Editing a nanobody against the recombination enhancement RecA-dependent nuclease

Target nuclease: MATKAEKEWMNRVSEIGCIVCLNEYGEGSPAEMHHVNAHGMGLRSDNYSVIPLCPAHHRTGGHGVAVHAGKETWEKRFGYEIDLLEQVREILNA

Starting nanobody (both chains are numbered sequentially): DVQLQASGGGSVQAGGSLRLSCVASQNLSPNAVLGWYRQVPGSQRERVALIWRESTRYAGSVEGRFTISRDNAKNSIYLQMNNLKPEDSAVYYCRALGRRSYWGQGTQVTVSS

Folding the sequences together gives this model.
Amino acid sequence: MATKAEKEWMNRVSEIGCIVCLNEYGEGSPAEMHHVNAHGMGLRSDNYSVIPLCPAHHRTGGHGVAVHAGKETWEKRFGYEIDLLEQVREILNA
Amino acid sequence: DVQLQASGGGSVQAGGSLRLSCVASQNLSPNAVLGWYRQVPGSQRERVALIWRESTRYAGSVEGRFTISRDNAKNSIYLQMNNLKPEDSAVYYCRALGRRSYWGQGTQVTVSS
């Protein structure tokens, strides 16, 4: 379960809106948290490695639209997860 | 893909001013995070100033002295550095961060006491 600090971080992340919609269309949309680098790693850093994705870009949009429907094709189209994660982190530090 | 060309560094006496420029080879997304970072040999690259849309943030050590700005028509990012101190001496790198992360090659700033 996320700590208070991690919950506050994830709330700030969600306020950006979908990072793909932001980059492609200029405005974020209501977003879910997508964990970058899969679970099972060191727990302290896991909940800070999140990017905000709308349901379509996260899970429901199909191949080439949702990251869960094909990460390689998604990354070619929308950017690497690690770059988007860094973008989110720097947005919150700006 | 995107090339960032940093310039404007040089040598200056303490208390002086410099203006760094960074020009992108292609249009930068208005929603990309743009920034200036610096590195002293033997240390990690550190954040100096960020701009995202109308929001700016500065390292505490430079706040009030440095100003980041962008000119979307010229695909350029600027760092105005006033009241320079010897501890500001470093290589300064610009960065554009959106779908991809791009770094400029760096420009040396040397501040003499």

All the structures and binding outcomes here are computational predictions, and none has been measured.

1. W52, in the binder's CDR2, rests against target I91. How would you characterise the effect of W52A on binding, relative to the starting design? Prediction: binding suffers greatly. The variant has no reliable placement on the target. Alanine removes the whole indole ring, probably leaving the hydrophobic side chain of target I91 without enough cover. The starting design remains the best design so far.

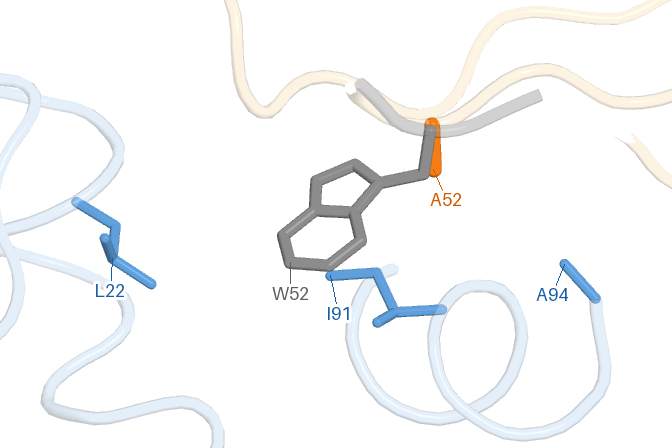
W52A beside target L22, I91 and A94, with the old side chain in gray, the new one in orange and target residues in blue. Only one of the repeated predictions is pictured each time, with dashes for its possible hydrogen bonds; some don't hold up in repeat predictions, and the text doesn't count them.

2. Binder V33, in CDR1, sits against E90 and I91 on a target helix. For binding, is V33Y an upgrade or a downgrade? Prediction: a severe downgrade. No dependable complex emerges. Valine is small and lies close to the helix, so a tyrosine ring may simply have nowhere to go. The edit is dropped.

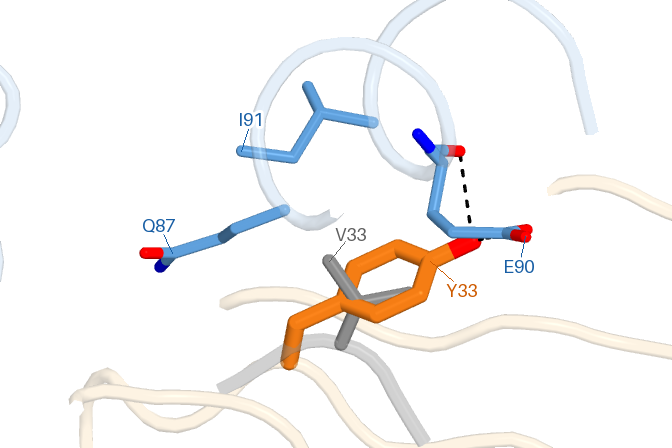
V33Y with target Q87, E90 and I91.

3. Binder N31, in CDR1, touches target L22 and hydrogen-bonds through its backbone to target Q87. Binder R95, in CDR3, forms salt bridges with target E86 and E90. What is the expected effect of N31T + R95Y? Prediction: enhanced binding. T31 keeps the old contacts and adds a hydrogen bond to target N23. Y95 gives up the salt bridges but both lies against target E90 and hydrogen-bonds to it. Elsewhere, binder S101 gains a hydrogen bond to target D83, while binder S55 loses one to the backbone of target A94. Close fit and neutral hydrogen bonds may make up for the lost charge pairs, though neither edit can be credited alone. This becomes the best design so far.

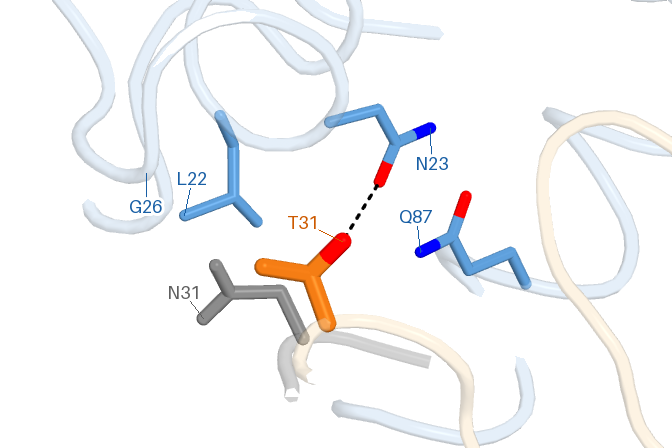
N31T with target L22, N23, G26 and Q87.

4. In the binder's CDR3, L97 lies across target E86, Q87 and E90, and G98 just brushes target D83, L84 and Q87. What does L97N + G98Y do to target engagement? Prediction: probably much weaker engagement. The binder finds no convincing position. Asparagine is shorter and more polar than leucine and may cover the helix poorly, but the new tyrosine could also contribute. Neither edit is kept.

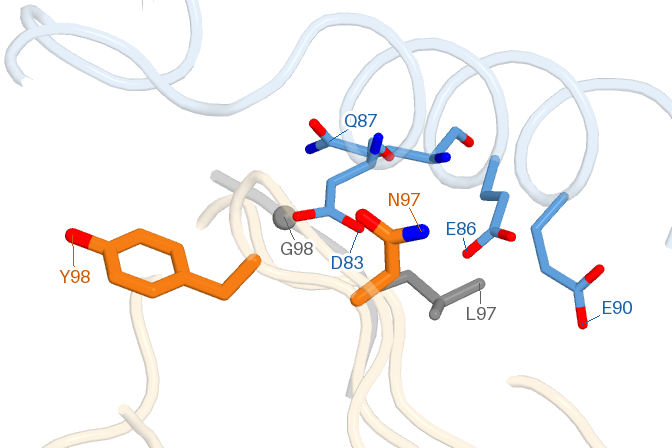
L97N + G98Y laid onto the earlier design's pose, with target D83, E86, Q87 and E90.

5. Binder R53, in CDR2, hydrogen-bonds to the backbone of G26 in a target loop. How does R53S affect binding? Prediction: binding suffers badly. The complex cannot be modelled with confidence. Serine can donate a hydrogen bond, but it is probably too short to reach the backbone that arginine meets. R53 stays.

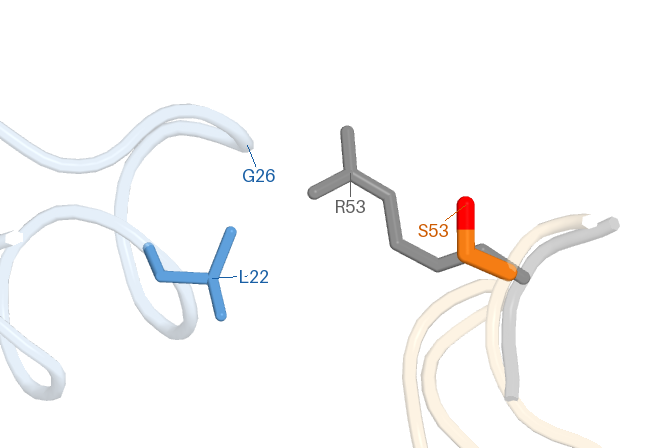
R53S laid onto the earlier design's pose, with target L22 and G26.

6. Binder A32, in CDR1, has only glancing contact with target Q87. Is A32P an upgrade or a downgrade? Prediction: a large downgrade. No settled binding arrangement appears, which so slight a contact does not explain. Proline restricts the backbone and lacks an amide hydrogen, so it may distort the stretch carrying binder T31 and V33. The edit is discarded.

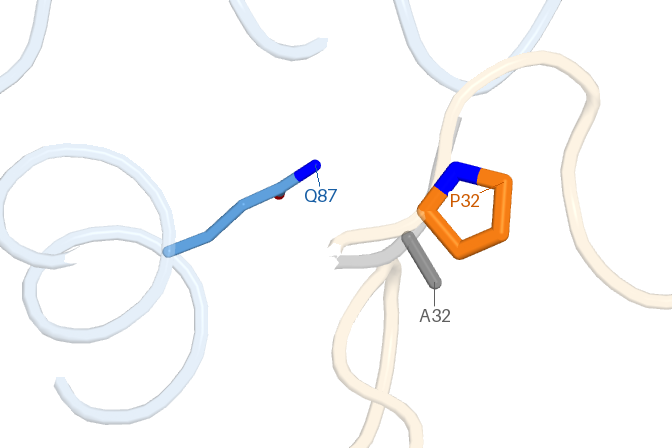
A32P next to target Q87.

7. Binder V33 contacts target E90 and I91. Binder R100, in CDR3, hydrogen-bonds to the backbone of target E75 and leans on target Y80. What should we expect from V33E + R100H? Prediction: greatly diminished binding. The variant lacks a trustworthy placement. Glutamate would put a negative charge beside an acidic residue and a hydrophobic one, while histidine lacks arginine's reach. Either could be responsible, and both are dropped.

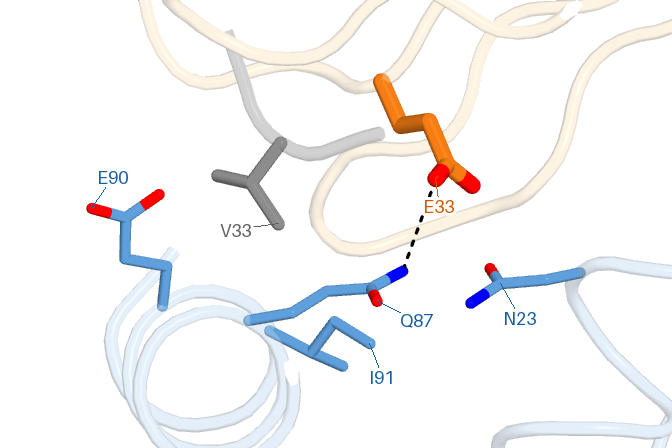
V33E with target N23, Q87, E90 and I91.

8. Binder R57, in CDR2, rests on A94, the last residue of the target chain. What is the consequence of R57P for engagement? Prediction: probably far weaker engagement. No reliable complex is found. Proline offers less surface to target A94 and may also disturb the binder's backbone here. The best design so far is unchanged.

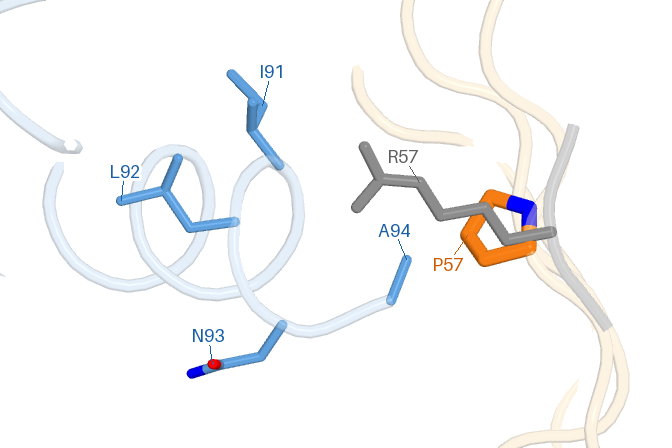
R57P laid onto the earlier design's pose, with target I91, L92, N93 and A94.

9. Binder L50, in CDR2, touches target E90 and A94, and binder R100 meets target Y80 and the backbone of target E75. How would you characterise L50K + R100V? Prediction: binding suffers heavily. K50 keeps the contact with target A94, forms a salt bridge with target E90 and hydrogen-bonds to its backbone. Binder R47 also gains a salt bridge to target E86. However, V100 makes no lasting contact, and the hydrogen bonds from binder Y95 to target E90 and binder S101 to target D83 disappear. The new charge pairs may not repay these losses and the cost of partly burying a lysine. Neither edit is kept.

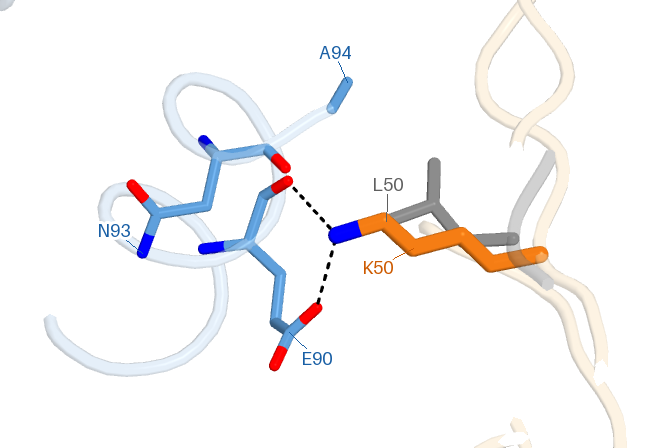
L50K with target E90, N93 and A94.

10. In the binder's CDR2, W52 covers target I91 and R57 touches target A94. Is W52F + R57W an upgrade or a downgrade? Prediction: an upgrade. F52 and W57 keep the same partners, so the contacts alone do not explain the gain. Phenylalanine may preserve the aromatic cover that alanine could not supply, while tryptophan may give the target's terminal alanine a broader nonpolar face. Both edits enter the best design so far.

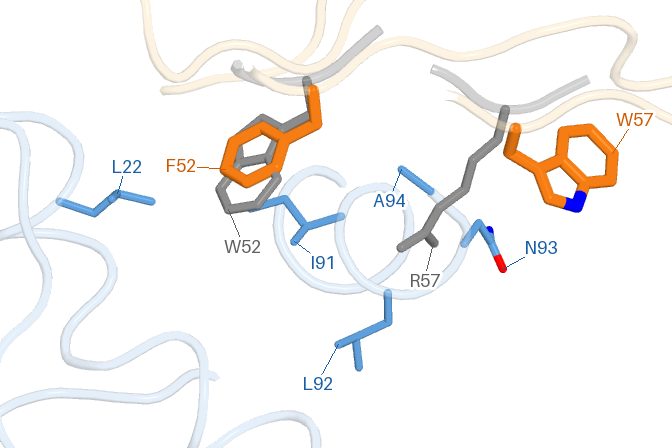
W52F + R57W with target L22, I91, L92, N93 and A94.

11. Binder G98 grazes target D83, L84 and Q87, and its CDR3 neighbour R99 forms a salt bridge with target E24. What is the expected effect of G98S + R99Y? Prediction: sharply diminished binding. The binder's position becomes uncertain. Tyrosine cannot replace the charge pair with target E24, a plausible cause, although the serine's share is unknown. The pair is set aside.

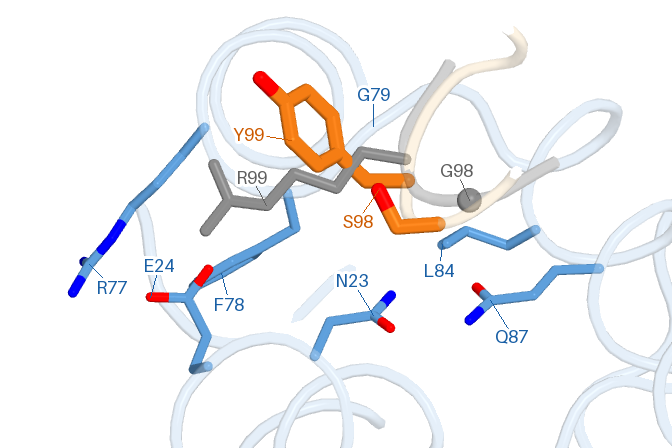
G98S + R99Y with target N23, E24, R77, F78, G79, L84 and Q87.

12. Binder S55, in CDR2, now only skims target A94, and binder L97 lies against target E86 and E90. What does S55D + L97I do to engagement? Prediction: probably stronger engagement. D55 remains marginal, while I97 contacts target D83 and Q87 as well as E86 and E90. Binder Y95 loses its hydrogen bond to target E90. Isoleucine's branching may fit the helix surface better, but it is not tested apart from the aspartate. This is now the best design so far.

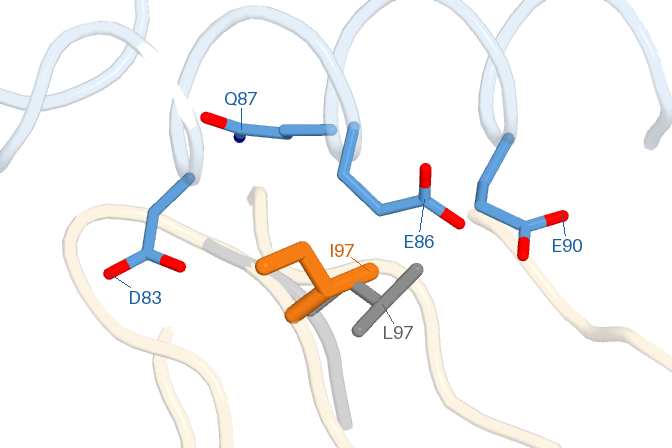
L97I with target D83, E86, Q87 and E90.

13. Binder G98 makes only faint contact with target D83, L84 and Q87. How does G98F affect binding? Prediction: binding improves. F98 settles against target N23. Binder R99 gains hydrogen bonds to the backbone of target F78 and, through its own backbone, to target Q87. Binder T31 picks up target G26 but loses its hydrogen bonds to target N23 and Q87, and binder I97 leaves target D83. The ring probably fills unused space and helps seat R99. This also suggests that bulk at position 98 was not by itself the trouble in design 4. F98 joins the best design so far.

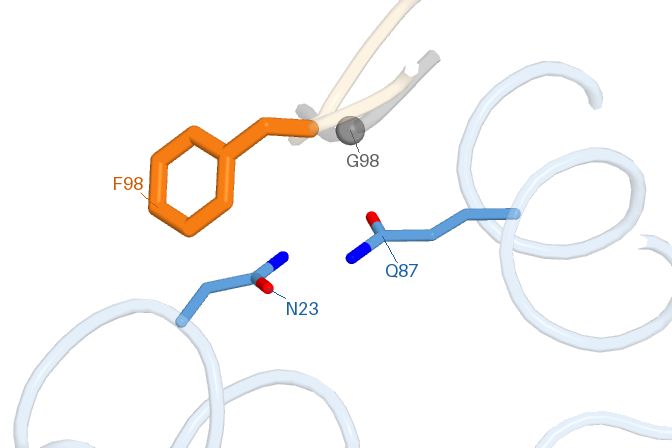
G98F with target N23 and Q87.

14. Binder L50 now lies against target N93 and A94, and binder S101, in CDR3, hardly reaches target E86. Is L50E + S101N an upgrade or a downgrade? Prediction: a steep downgrade. The variant has no credible docked arrangement. Glutamate near target E90 could be repelled, and the poor showing of the design with lysine here also fits a preference for a nonpolar side chain. Both charges came with a second edit, so this remains tentative. Neither edit is carried forward.

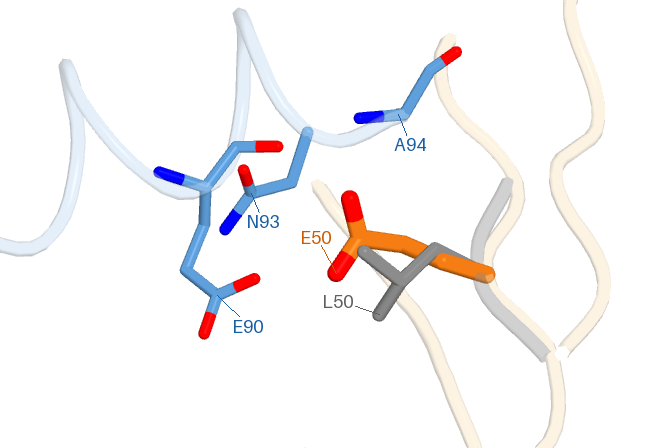
L50E laid onto the earlier design's pose, with target E90, N93 and A94.

15. Binder F52 covers target I91, and binder D55 sits at the fringe of target A94. What should we expect from F52L + D55V? Prediction: much diminished binding. No firm placement results. Leucine is hydrophobic but may not substitute for a flat ring, and valine may suit the CDR2 turn less well than serine or aspartate. The two effects cannot be separated, and both edits are dropped.

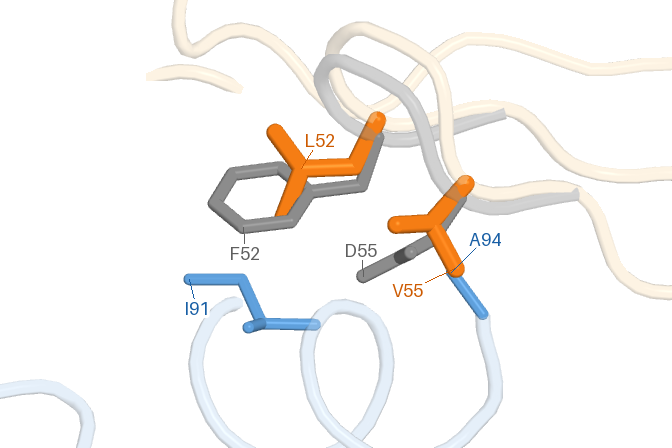
F52L + D55V laid onto the earlier design's pose, with target I91 and A94.

16. Binder F52 rests on target I91, while binder R53 hydrogen-bonds to the backbone of target G26. What is the consequence of F52A + R53D for engagement? Prediction: probably far weaker engagement. The complex is left poorly defined. Alanine removes the ring, and aspartate is both short and unable to donate arginine's hydrogen bond. Designs 1 and 5 suggest that either loss could be enough. F52 and R53 stay.

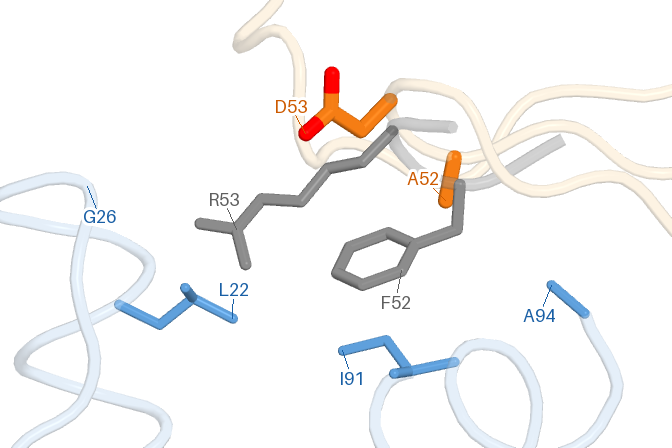
F52A + R53D laid onto the earlier design's pose, with target L22, G26, I91 and A94.

17. Binder T31 touches target L22 and G26. Binder R99 lies against target N23 and F78, forms a salt bridge with target E24, hydrogen-bonds to the backbones of target R77 and F78, and bonds through its own backbone to target Q87. How would you characterise T31W + R99T? Prediction: binding suffers. W31 keeps threonine's contacts and regains the backbone hydrogen bond to target Q87, but T99 retains only target F78. Binder R53 loses its bond to target G26, and contact with target D83 passes from binder R100 to I97. Losing arginine's polar network is the likeliest cause, though tryptophan may contribute. The edits are not kept.

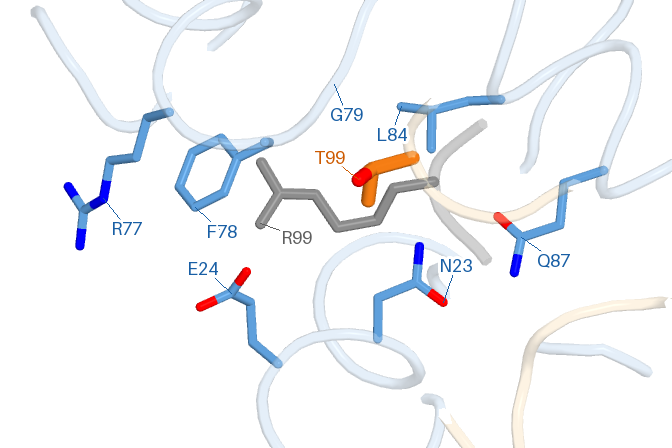
R99T with target N23, E24, R77, F78, G79, L84 and Q87.

18. Binder D55 makes slight contact with target A94, and binder F98 rests against target N23. Is D55V + F98P an upgrade or a downgrade? Prediction: a major downgrade. V55 has no persistent contact, and P98 touches target L84 and Q87 instead of N23. Binder F52 gains target L22, but binder T31, L50 and Y95 lose target G26, N93 and E90, respectively. Proline may reshape CDR3 and shift the binder, though D55V, also present in design 15, could share the blame. Both edits are discarded.

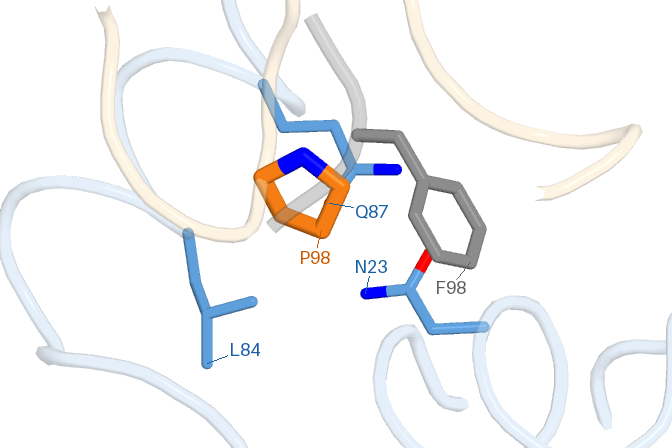
F98P with target N23, L84 and Q87.

The best design overall is design 13, which carries N31T + W52F + S55D + R57W + R95Y + L97I + G98F. Its interface is modelled with confidence, and it is predicted to bind far better than the starting design.

Final sequence: DVQLQASGGGSVQAGGSLRLSCVASQNLSPTAVLGWYRQVPGSQRERVALIFREDTWYAGSVEGRFTISRDNAKNSIYLQMNNLKPEDSAVYYCYAIFRRSYWGQGTQVTVSS

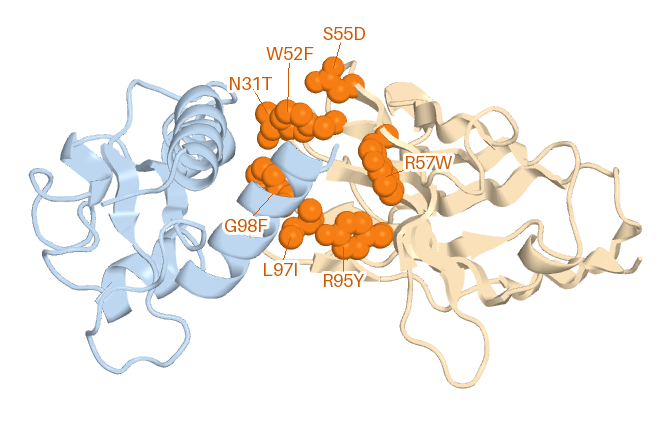
The whole final complex, with the target in pale blue, the binder in pale orange and side chains that differ from the start as orange spheres.

What does this target want from a binder? The predictions favor close, largely nonpolar cover of its final helix and chain end. That means a compact valine at binder position 33 against target E90 and I91, an aromatic ring at 52 over target I91, and a branched hydrophobic side chain at 97 across target E86, Q87 and E90. Binder L50 and W57 cover target A94. Target E90 also takes a hydrogen bond from binder framework residue Y37 and a salt bridge from framework R47, neither of which was edited, with binder Y95 alongside.

Around target residues 22 to 26, the predictions favor binder T31 against target L22 and G26, phenylalanine at binder 98 against target N23, and the long reach of arginine at binder 53 and 99. Binder R53 meets the backbone of target G26, while binder R99 links target E24 to the backbones of target R77 and F78.

The predictions argue against shortening binder R53, stripping the ring from 52, placing tyrosine at 33, or putting proline at 32 or 57. Paired edits give more tentative warnings against charges at binder 33 or 50, asparagine at 97, valine at 55, proline at 98 and replacing R99 or R100. Although this target surface is acidic, extra salt bridges do not guarantee better predicted binding.